# Fitting an antibody Fv to a Streptomyces M23 peptidase

A site that mixes flexible loops, exposed hydrophobic side chains and charges poses an awkward problem: a binder has to cover the greasy parts while replacing the water it strips from the polar ones. Here that site belonged to Peptidase M23 from an unclassified Streptomyces. All structures and outcomes below were computed, and none was tested experimentally.

Target: MNRLMRHSVTALAAAAFAVGGLAGTAQAAPAAPSGGDPTLTDVYIWATGVNLRQHPTRNSNVLAVRSTYWLDAVCQKRGEYVHDPAVGGNSWWTAVQEFSGSDIAWVNNLYLRGGEKIAGVPDC

Starting Fv: VH: QVQLVQSGAEVKKPGASVKVSCKASGYTFTGHNLHWVRQAPGQGLEWMGYILTRYNAVKYNEKFRGKATMTSDTSASTAYMELSSLRSDDTAVYYCARGRSEDNALDYWGQGTTVTVSS VL: DIVMTQSPSTLSASVGDRVTITCKASQDIEDMLAWYQQKPGKAPKLLISDATSLASGVPSRFSGSGSGTEFTLTISSLQPDDFATYFCQQEYTTSGTFGQGTKLEIK

A model of the two together, with the target as the first chain:
Amino acid sequence: MNRLMRHSVTALAAAAFAVGGLAGTAQAAPAAPSGGDPTLTDVYIWATGVNLRQHPTRNSNVLAVRSTYWLDAVCQKRGEYVHDPAVGGNSWWTAVQEFSGSDIAWVNNLYLRGGEKIAGVPDC
Amino acid sequence: QVQLVQSGAEVKKPGASVKVSCKASGYTFTGHNLHWVRQAPGQGLEWMGYILTRYNAVKYNEKFRGKATMTSDTSASTAYMELSSLRSDDTAVYYCARGRSEDNALDYWGQGTTVTVSS
Amino acid sequence: DIVMTQSPSTLSASVGDRVTITCKASQDIEDMLAWYQQKPGKAPKLLISDATSLASGVPSRFSGSGSGTEFTLTISSLQPDDFATYFCQQEYTTSGTFGQGTKLEIK
């Protein structure tokens, strides 16, 4: 179990009422960065208690929780619109990676520095 | 039986380039990031960057951006690092190393490739 | 960048000694620290991950401790095979910084 998976073990809530036909069938893995430069962009979580998710939706497992934390960004795309009364709203999500391990997690751009859609992070 | 086998030693003149290979076997290549680490003669270890092998995407140590170009060929389970515009202070042993999927450690290392840059 | 500072830079010891090497991080890195052993002319070998977890095949005389900013590697009874250089590495950030190394020499 990689580092992200170790932090997700605490979320056990919704075993009983999973709508089986829900598009909770796996989200496709993010594409490689486009545009010919495969260099990963650093992104920064500016908030505290930010959920890193299995898919670009709050209807997916929380893999980790990070606060004021740098991550490598692979790509970004539209997912679930998230509204936070203290901060605003955003439909863009970024696929991120920690230093080691191979798992990808998703963070809503609302909690990343760089506005609605982050410059320098390619589209998935 | 995890194994990382690197290409052989290289002697180069200033201004040349060199491409070091790292052939992986004994594990799923796209299941682990692959790192490059250098060690100048008599010096410590210096992290150069890693490849997200699943995505063929790279994180560079900014010190080496523009000097090093890291790529991978998933079908050959092989990573590459090219060093350009070589200078004498690029003389070092260059290692590839595998990141564990479970934590932050580099659990298997290549044997190293010595690159010597001399006039 | 997170600076990793090892002490001492060189340590002289005899077979059978208990040896402790320290590594300090310039910021809190939780338990995200690894220890490596390197013998001359050889690649580094992973000893410990996540500050305390012994890697497969590493003798039980090696142990790690610490969290946050201060970490230790301990060899409980030094063997001839243990004379080497030891490195710590943080893996908390995207840049994976190494300490400068500690050379363990025979006294």

Numbering runs sequentially along each chain, without an antibody numbering scheme.

## Heavy-chain L52H+N104S

With L52H+N104S, the Fv was predicted to bind less readily than the start. Neither version settled into a reliable pose, so contacts could not explain these CDR-H2 and CDR-H3 swaps.

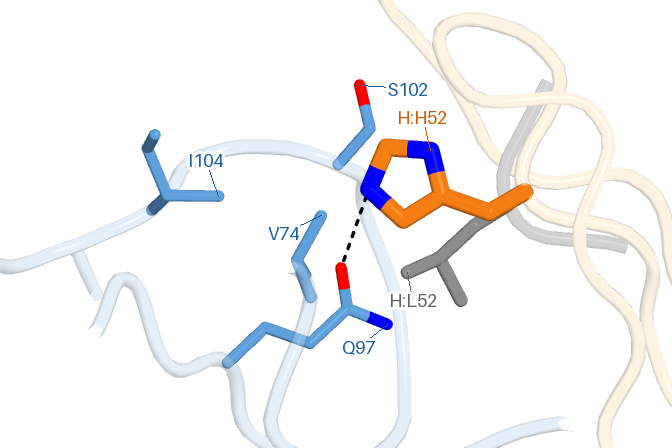
Heavy-chain L52H, old binder overlaid on the new pose, with the old side chain gray, the new orange, and target Val74, Gln97, Ser102 and Ile104 blue. Dashes in these pictures mark polar contacts in a single prediction; the description keeps to bonds found in a majority of the models.

## Heavy-chain H35L

Predicted engagement waned with H35L. Leucine removed this CDR-H1 side chain's ability to hydrogen-bond, but docking remained too uncertain to identify a lost partner.

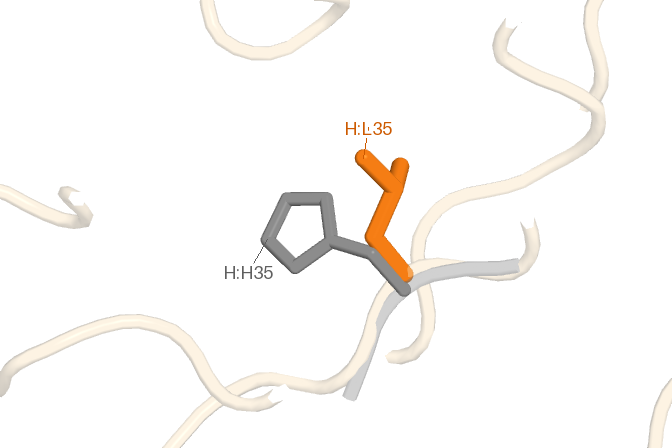
Heavy-chain H35L, old binder overlaid on the new pose, with no target residue near enough to draw.

## Heavy-chain A105G + light-chain S95E

For A105G+S95E, modelled binding stayed about level. Heavy-chain Gly105 only grazed target Ser100, as light-chain Glu95 did target Phe99. The start remained the best design so far.

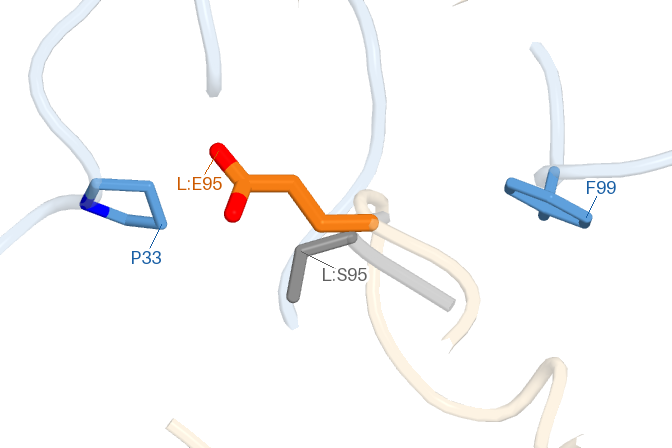
Light-chain S95E with target Pro33 and Phe99.

## Light-chain Y92R

The Y92R design was expected to bind more tightly than the start, and was kept. In a now credible pose, this CDR-L3 arginine lay against target Tyr69 and hydrogen-bonded to it, a plausible use of a long side chain with a polar tip.

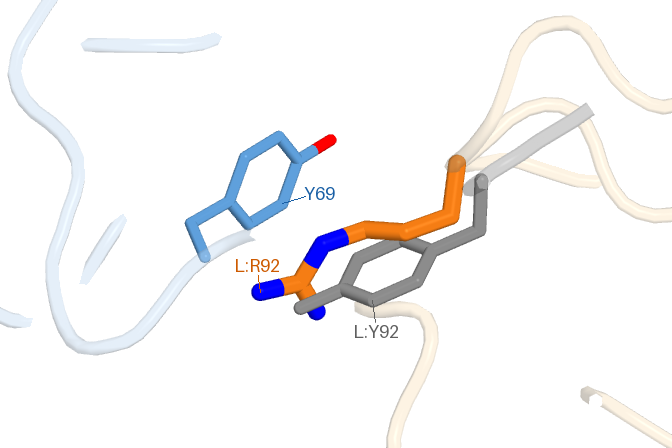
Light-chain Y92R with target Tyr69.

## Heavy-chain K59H

With K59H, the Fv was predicted to bind far less readily than the best design so far. The CDR-H2 lysine had formed salt bridges with target Asp42 and Asp72 while resting on target Leu40. Shorter and mostly neutral, histidine probably could not serve that acidic pair, and the pose became unreliable.

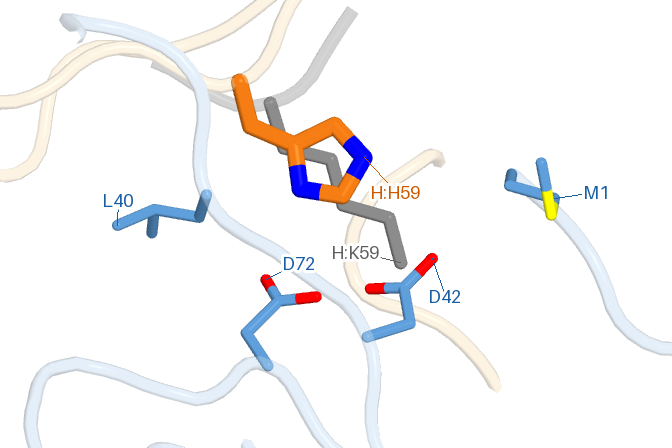
Heavy-chain K59H with target Leu40, Asp42 and Asp72.

## Heavy-chain Y55F+N104D + light-chain R92Q

Computed engagement fell sharply with Y55F+N104D+R92Q, and no dependable pose remained. Heavy-chain Tyr55 had covered target Pro30, Ala32 and Ile104, heavy-chain Asn104 had hydrogen-bonded to the target Ser100 backbone, and light-chain Arg92 had held target Tyr69. Each swap altered hydrogen-bonding chemistry, so none could be blamed alone.

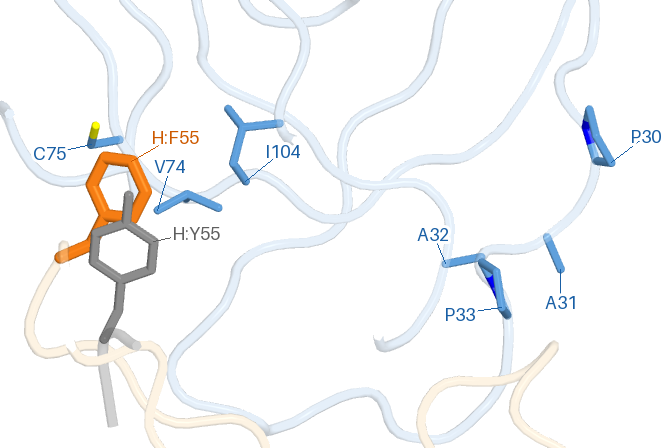
Heavy-chain Y55F with target Pro30, Ala32, Val74 and Ile104.

## Heavy-chain R54K+E102H + light-chain R92Y

For R54K+E102H+R92Y, predicted binding went up, and all three swaps were carried forward. Two marginal heavy-chain positions found partners: Lys54 formed a salt bridge with target Asp103, and His102 leaned on target Met1. The restored light-chain Tyr92 lay against target Tyr69 and hydrogen-bonded to the target Thr68 backbone.

The pose also shifted, letting heavy-chain Asn33 bond to the target Phe99 backbone. Since arginine had earlier beaten tyrosine on its own, the reversion was not necessarily what helped.

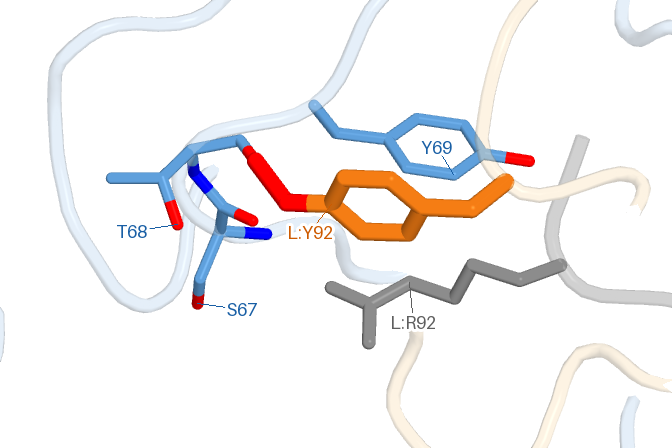
Light-chain R92Y with target Ser67, Thr68 and Tyr69.

## Light-chain E91D

The E91D design was expected to bind less tightly than the best design so far. The CDR-L3 glutamate had packed against target Phe99 and hydrogen-bonded to target Ser100. Aspartate kept the charge but neither contact, suggesting that charge alone was insufficient.

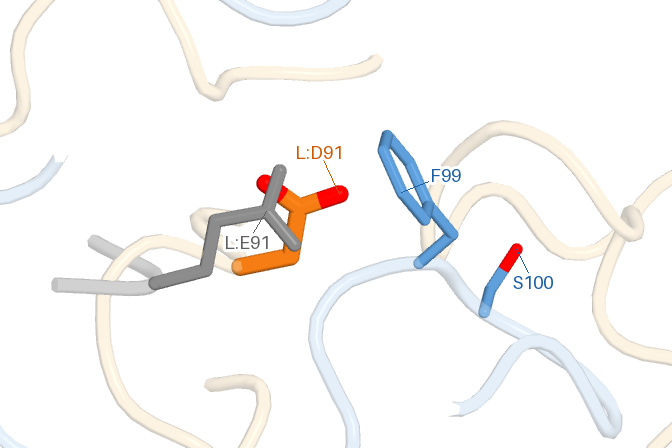
Light-chain E91D with target Phe99 and Ser100.

## Heavy-chain G99A+S101N + light-chain G96N

With G99A+S101N+G96N, the Fv was predicted to bind far less readily. Heavy-chain position 101 lost its backbone hydrogen bond to target Ser102, and neither glycine replacement gained a firm contact. The pose moved, breaking the bond from heavy-chain Asn33 to target Phe99. Added bulk may have reshaped the CDR3 loops.

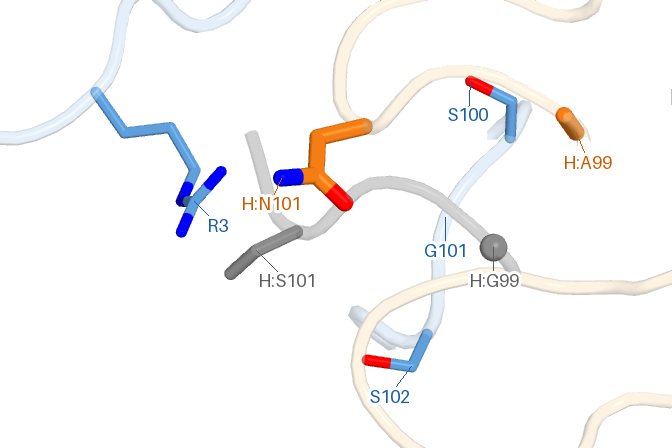
Heavy-chain G99A+S101N with target Arg3, Ser100, Gly101 and Ser102.

## Heavy-chain N33H+K59Y

Modelled engagement dropped steeply with N33H+K59Y, leaving no trustworthy pose. Heavy-chain Asn33 had bonded to the target Phe99 backbone, and heavy-chain Lys59 had paired with target Asp42 and Asp72. Losing that charge again was a likely cause, although N33H could have contributed.

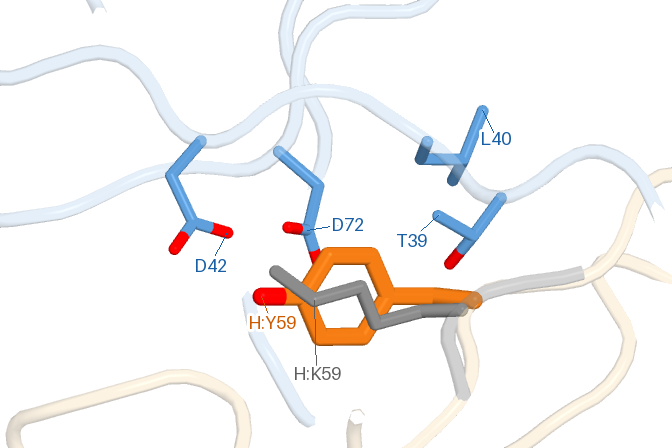
Heavy-chain K59Y, overlaid on the earlier pose, with target Leu40, Asp42 and Asp72.

## Heavy-chain K54R + light-chain E91T

For K54R+E91T, predicted binding rose greatly, making this the best design so far. Heavy-chain Arg54 gave up the salt bridge to target Asp103, while light-chain Thr91 still packed against target Phe99 but no longer bonded to target Ser100. Meanwhile, the backbones of heavy-chain Arg100 and Asp103 gained hydrogen bonds to target Gly101 and Ser100, respectively.

Threonine may have preserved the packing that aspartate lost while avoiding the cost of burying a charge. However, neither swap was tested alone.

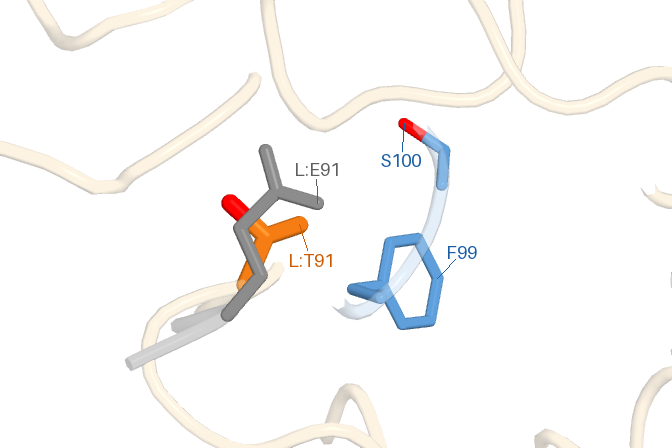
Light-chain E91T with target Phe99 and Ser100.

## Heavy-chain S101Q

The S101Q design was expected to bind about as well as the best design so far, and was not kept. The CDR-H3 serine had hydrogen-bonded to target Ser102, whereas glutamine merely brushed target Gly101, so that bond appeared dispensable.

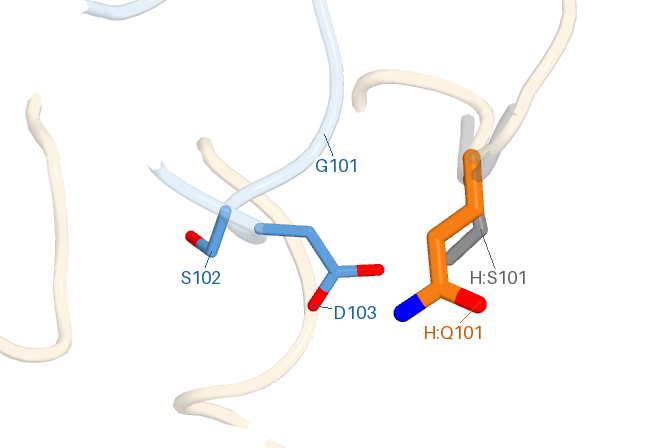
Heavy-chain S101Q with target Gly101, Ser102 and Asp103.

## Heavy-chain Y50K+L52Q + light-chain D31E

With Y50K+L52Q+D31E, the Fv was predicted to bind less readily. Heavy-chain Lys50 gained a salt bridge to target Asp72 but lost tyrosine's packing against target Leu40 and Gln97, both of which heavy-chain Gln52 contacted. Light-chain Glu31 lost aspartate's salt bridge to target Arg6.

As the pose shifted, heavy-chain Asn33 and His35 released the target Phe99 backbone. The new polar contacts apparently did not repay these losses.

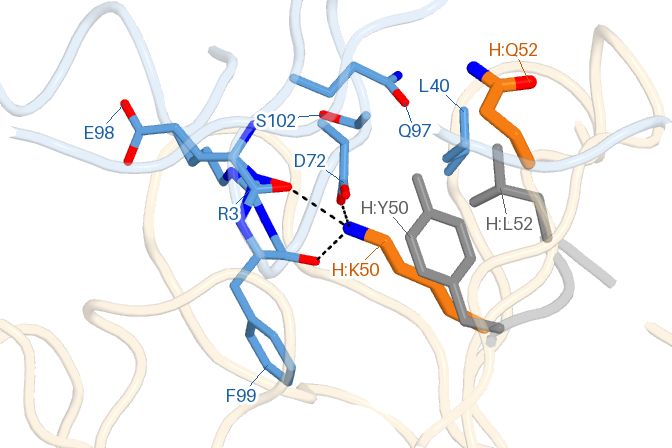
Heavy-chain Y50K+L52Q with target Leu40, Asp72, Gln97, Glu98 and Phe99.

## Heavy-chain N104P + light-chain D31I+S53D

Computed engagement weakened with N104P+D31I+S53D. Heavy-chain Asn104 had hydrogen-bonded across target Glu98, Phe99 and Ser100, but proline, which has no donor, only skimmed them. Light-chain Ile31 could not pair with target Arg6, and light-chain position 53 made no lasting contact either way. Either polar loss could have mattered.

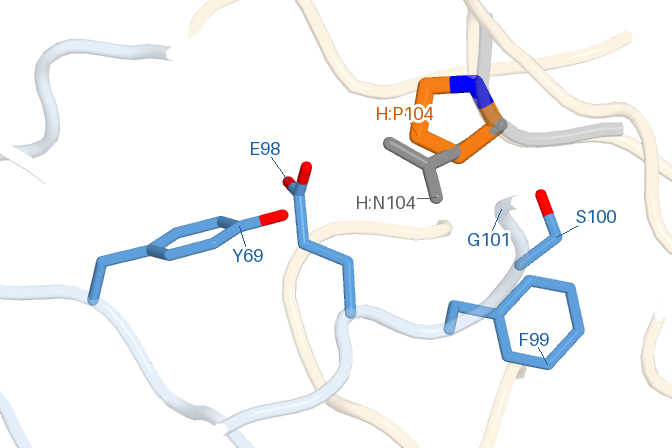
Heavy-chain N104P with target Glu98, Phe99 and Ser100.

## Light-chain D50E+Y92W

For D50E+Y92W, modelled binding stayed roughly put, and neither swap was kept. Light-chain Glu50 lost aspartate's salt bridge to target Arg6. Light-chain Trp92 traded the hydrogen bond to target Thr68 for broader packing across target Tyr44, Tyr69 and Trp70. The gains and losses may have cancelled.

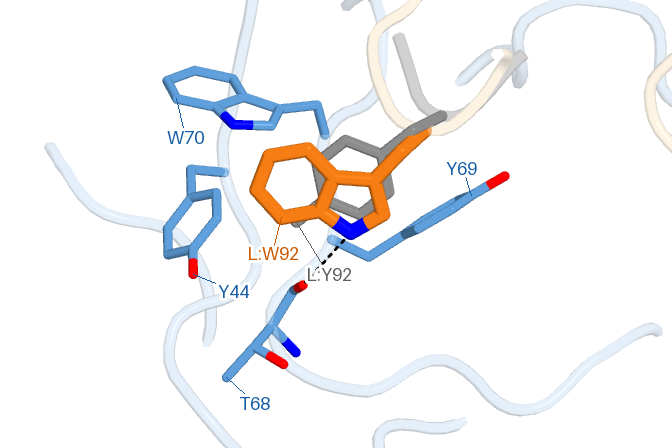
Light-chain Y92W with target Tyr44, Thr68, Tyr69 and Trp70.

## Heavy-chain A105L + light-chain M32F

The A105L+M32F design was expected to bind far less tightly than the best design so far. Heavy-chain position 105 lost its backbone bond to target Ser100, and light-chain position 32 left target Tyr69 for target Arg3. The larger side chains probably displaced the Fv, since heavy-chain Asn33 and His35 also lost their bonds to target Phe99.

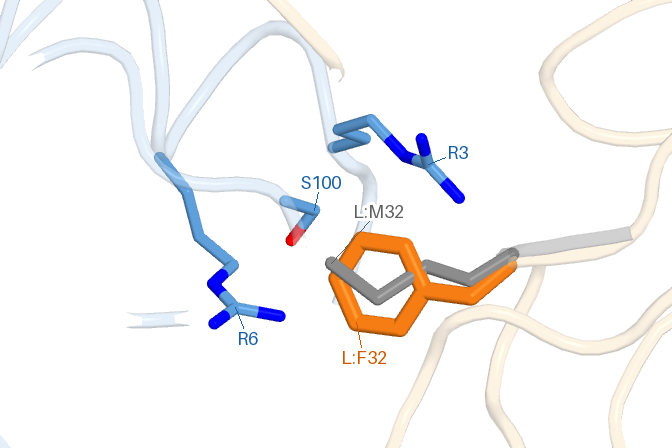
Light-chain M32F, old binder overlaid on the new pose, with target Arg3, Arg6 and Ser100.

## What this target wanted

The overall best design came from the K54R+E91T step, with a confident pose and far better predicted binding than the start. After the reversions, its only net swaps were heavy-chain E102H and light-chain E91T.

Final Fv: VH: QVQLVQSGAEVKKPGASVKVSCKASGYTFTGHNLHWVRQAPGQGLEWMGYILTRYNAVKYNEKFRGKATMTSDTSASTAYMELSSLRSDDTAVYYCARGRSHDNALDYWGQGTTVTVSS VL: DIVMTQSPSTLSASVGDRVTITCKASQDIEDMLAWYQQKPGKAPKLLISDATSLASGVPSRFSGSGSGTEFTLTISSLQPDDFATYFCQQTYTTSGTFGQGTKLEIK

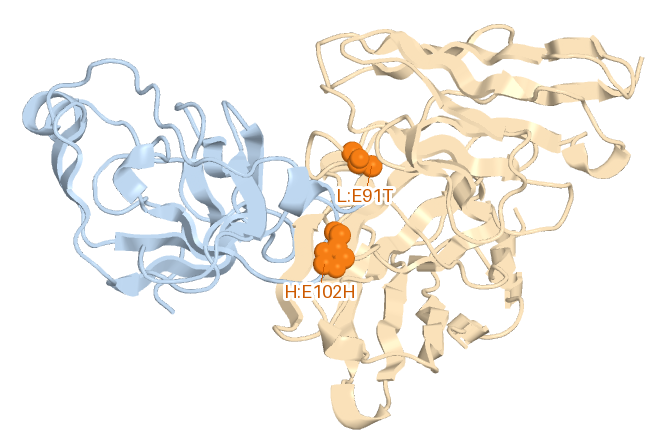
The final complex, target pale blue and binder pale orange, with side chains that differ from the start as orange spheres.

The predictions favored enclosing target Phe99 with heavy-chain His35, Trp47 and Leu106 and light-chain Gln89, Thr94 and a small, neutral Thr91. Hydrogen-bonding side chains at heavy-chain Asn33, His35 and Asn104 held the backbone of that target loop.

Nearby, they favored a long, positive heavy-chain Lys59 for target Asp42 and Asp72, and an aromatic heavy-chain Tyr50 over target Leu40 and Gln97. Short acids at light-chain Asp31 and Asp50 met target Arg6, while light-chain Met32 and a large residue at light-chain position 92 covered target Tyr69.

They disfavored replacing heavy-chain Lys59 or placing aspartate at light-chain position 91. On the weaker evidence of combined swaps, they also disfavored replacing heavy-chain Asn104 or adding bulk at heavy-chain Gly99, heavy-chain Ala105 or light-chain Gly96.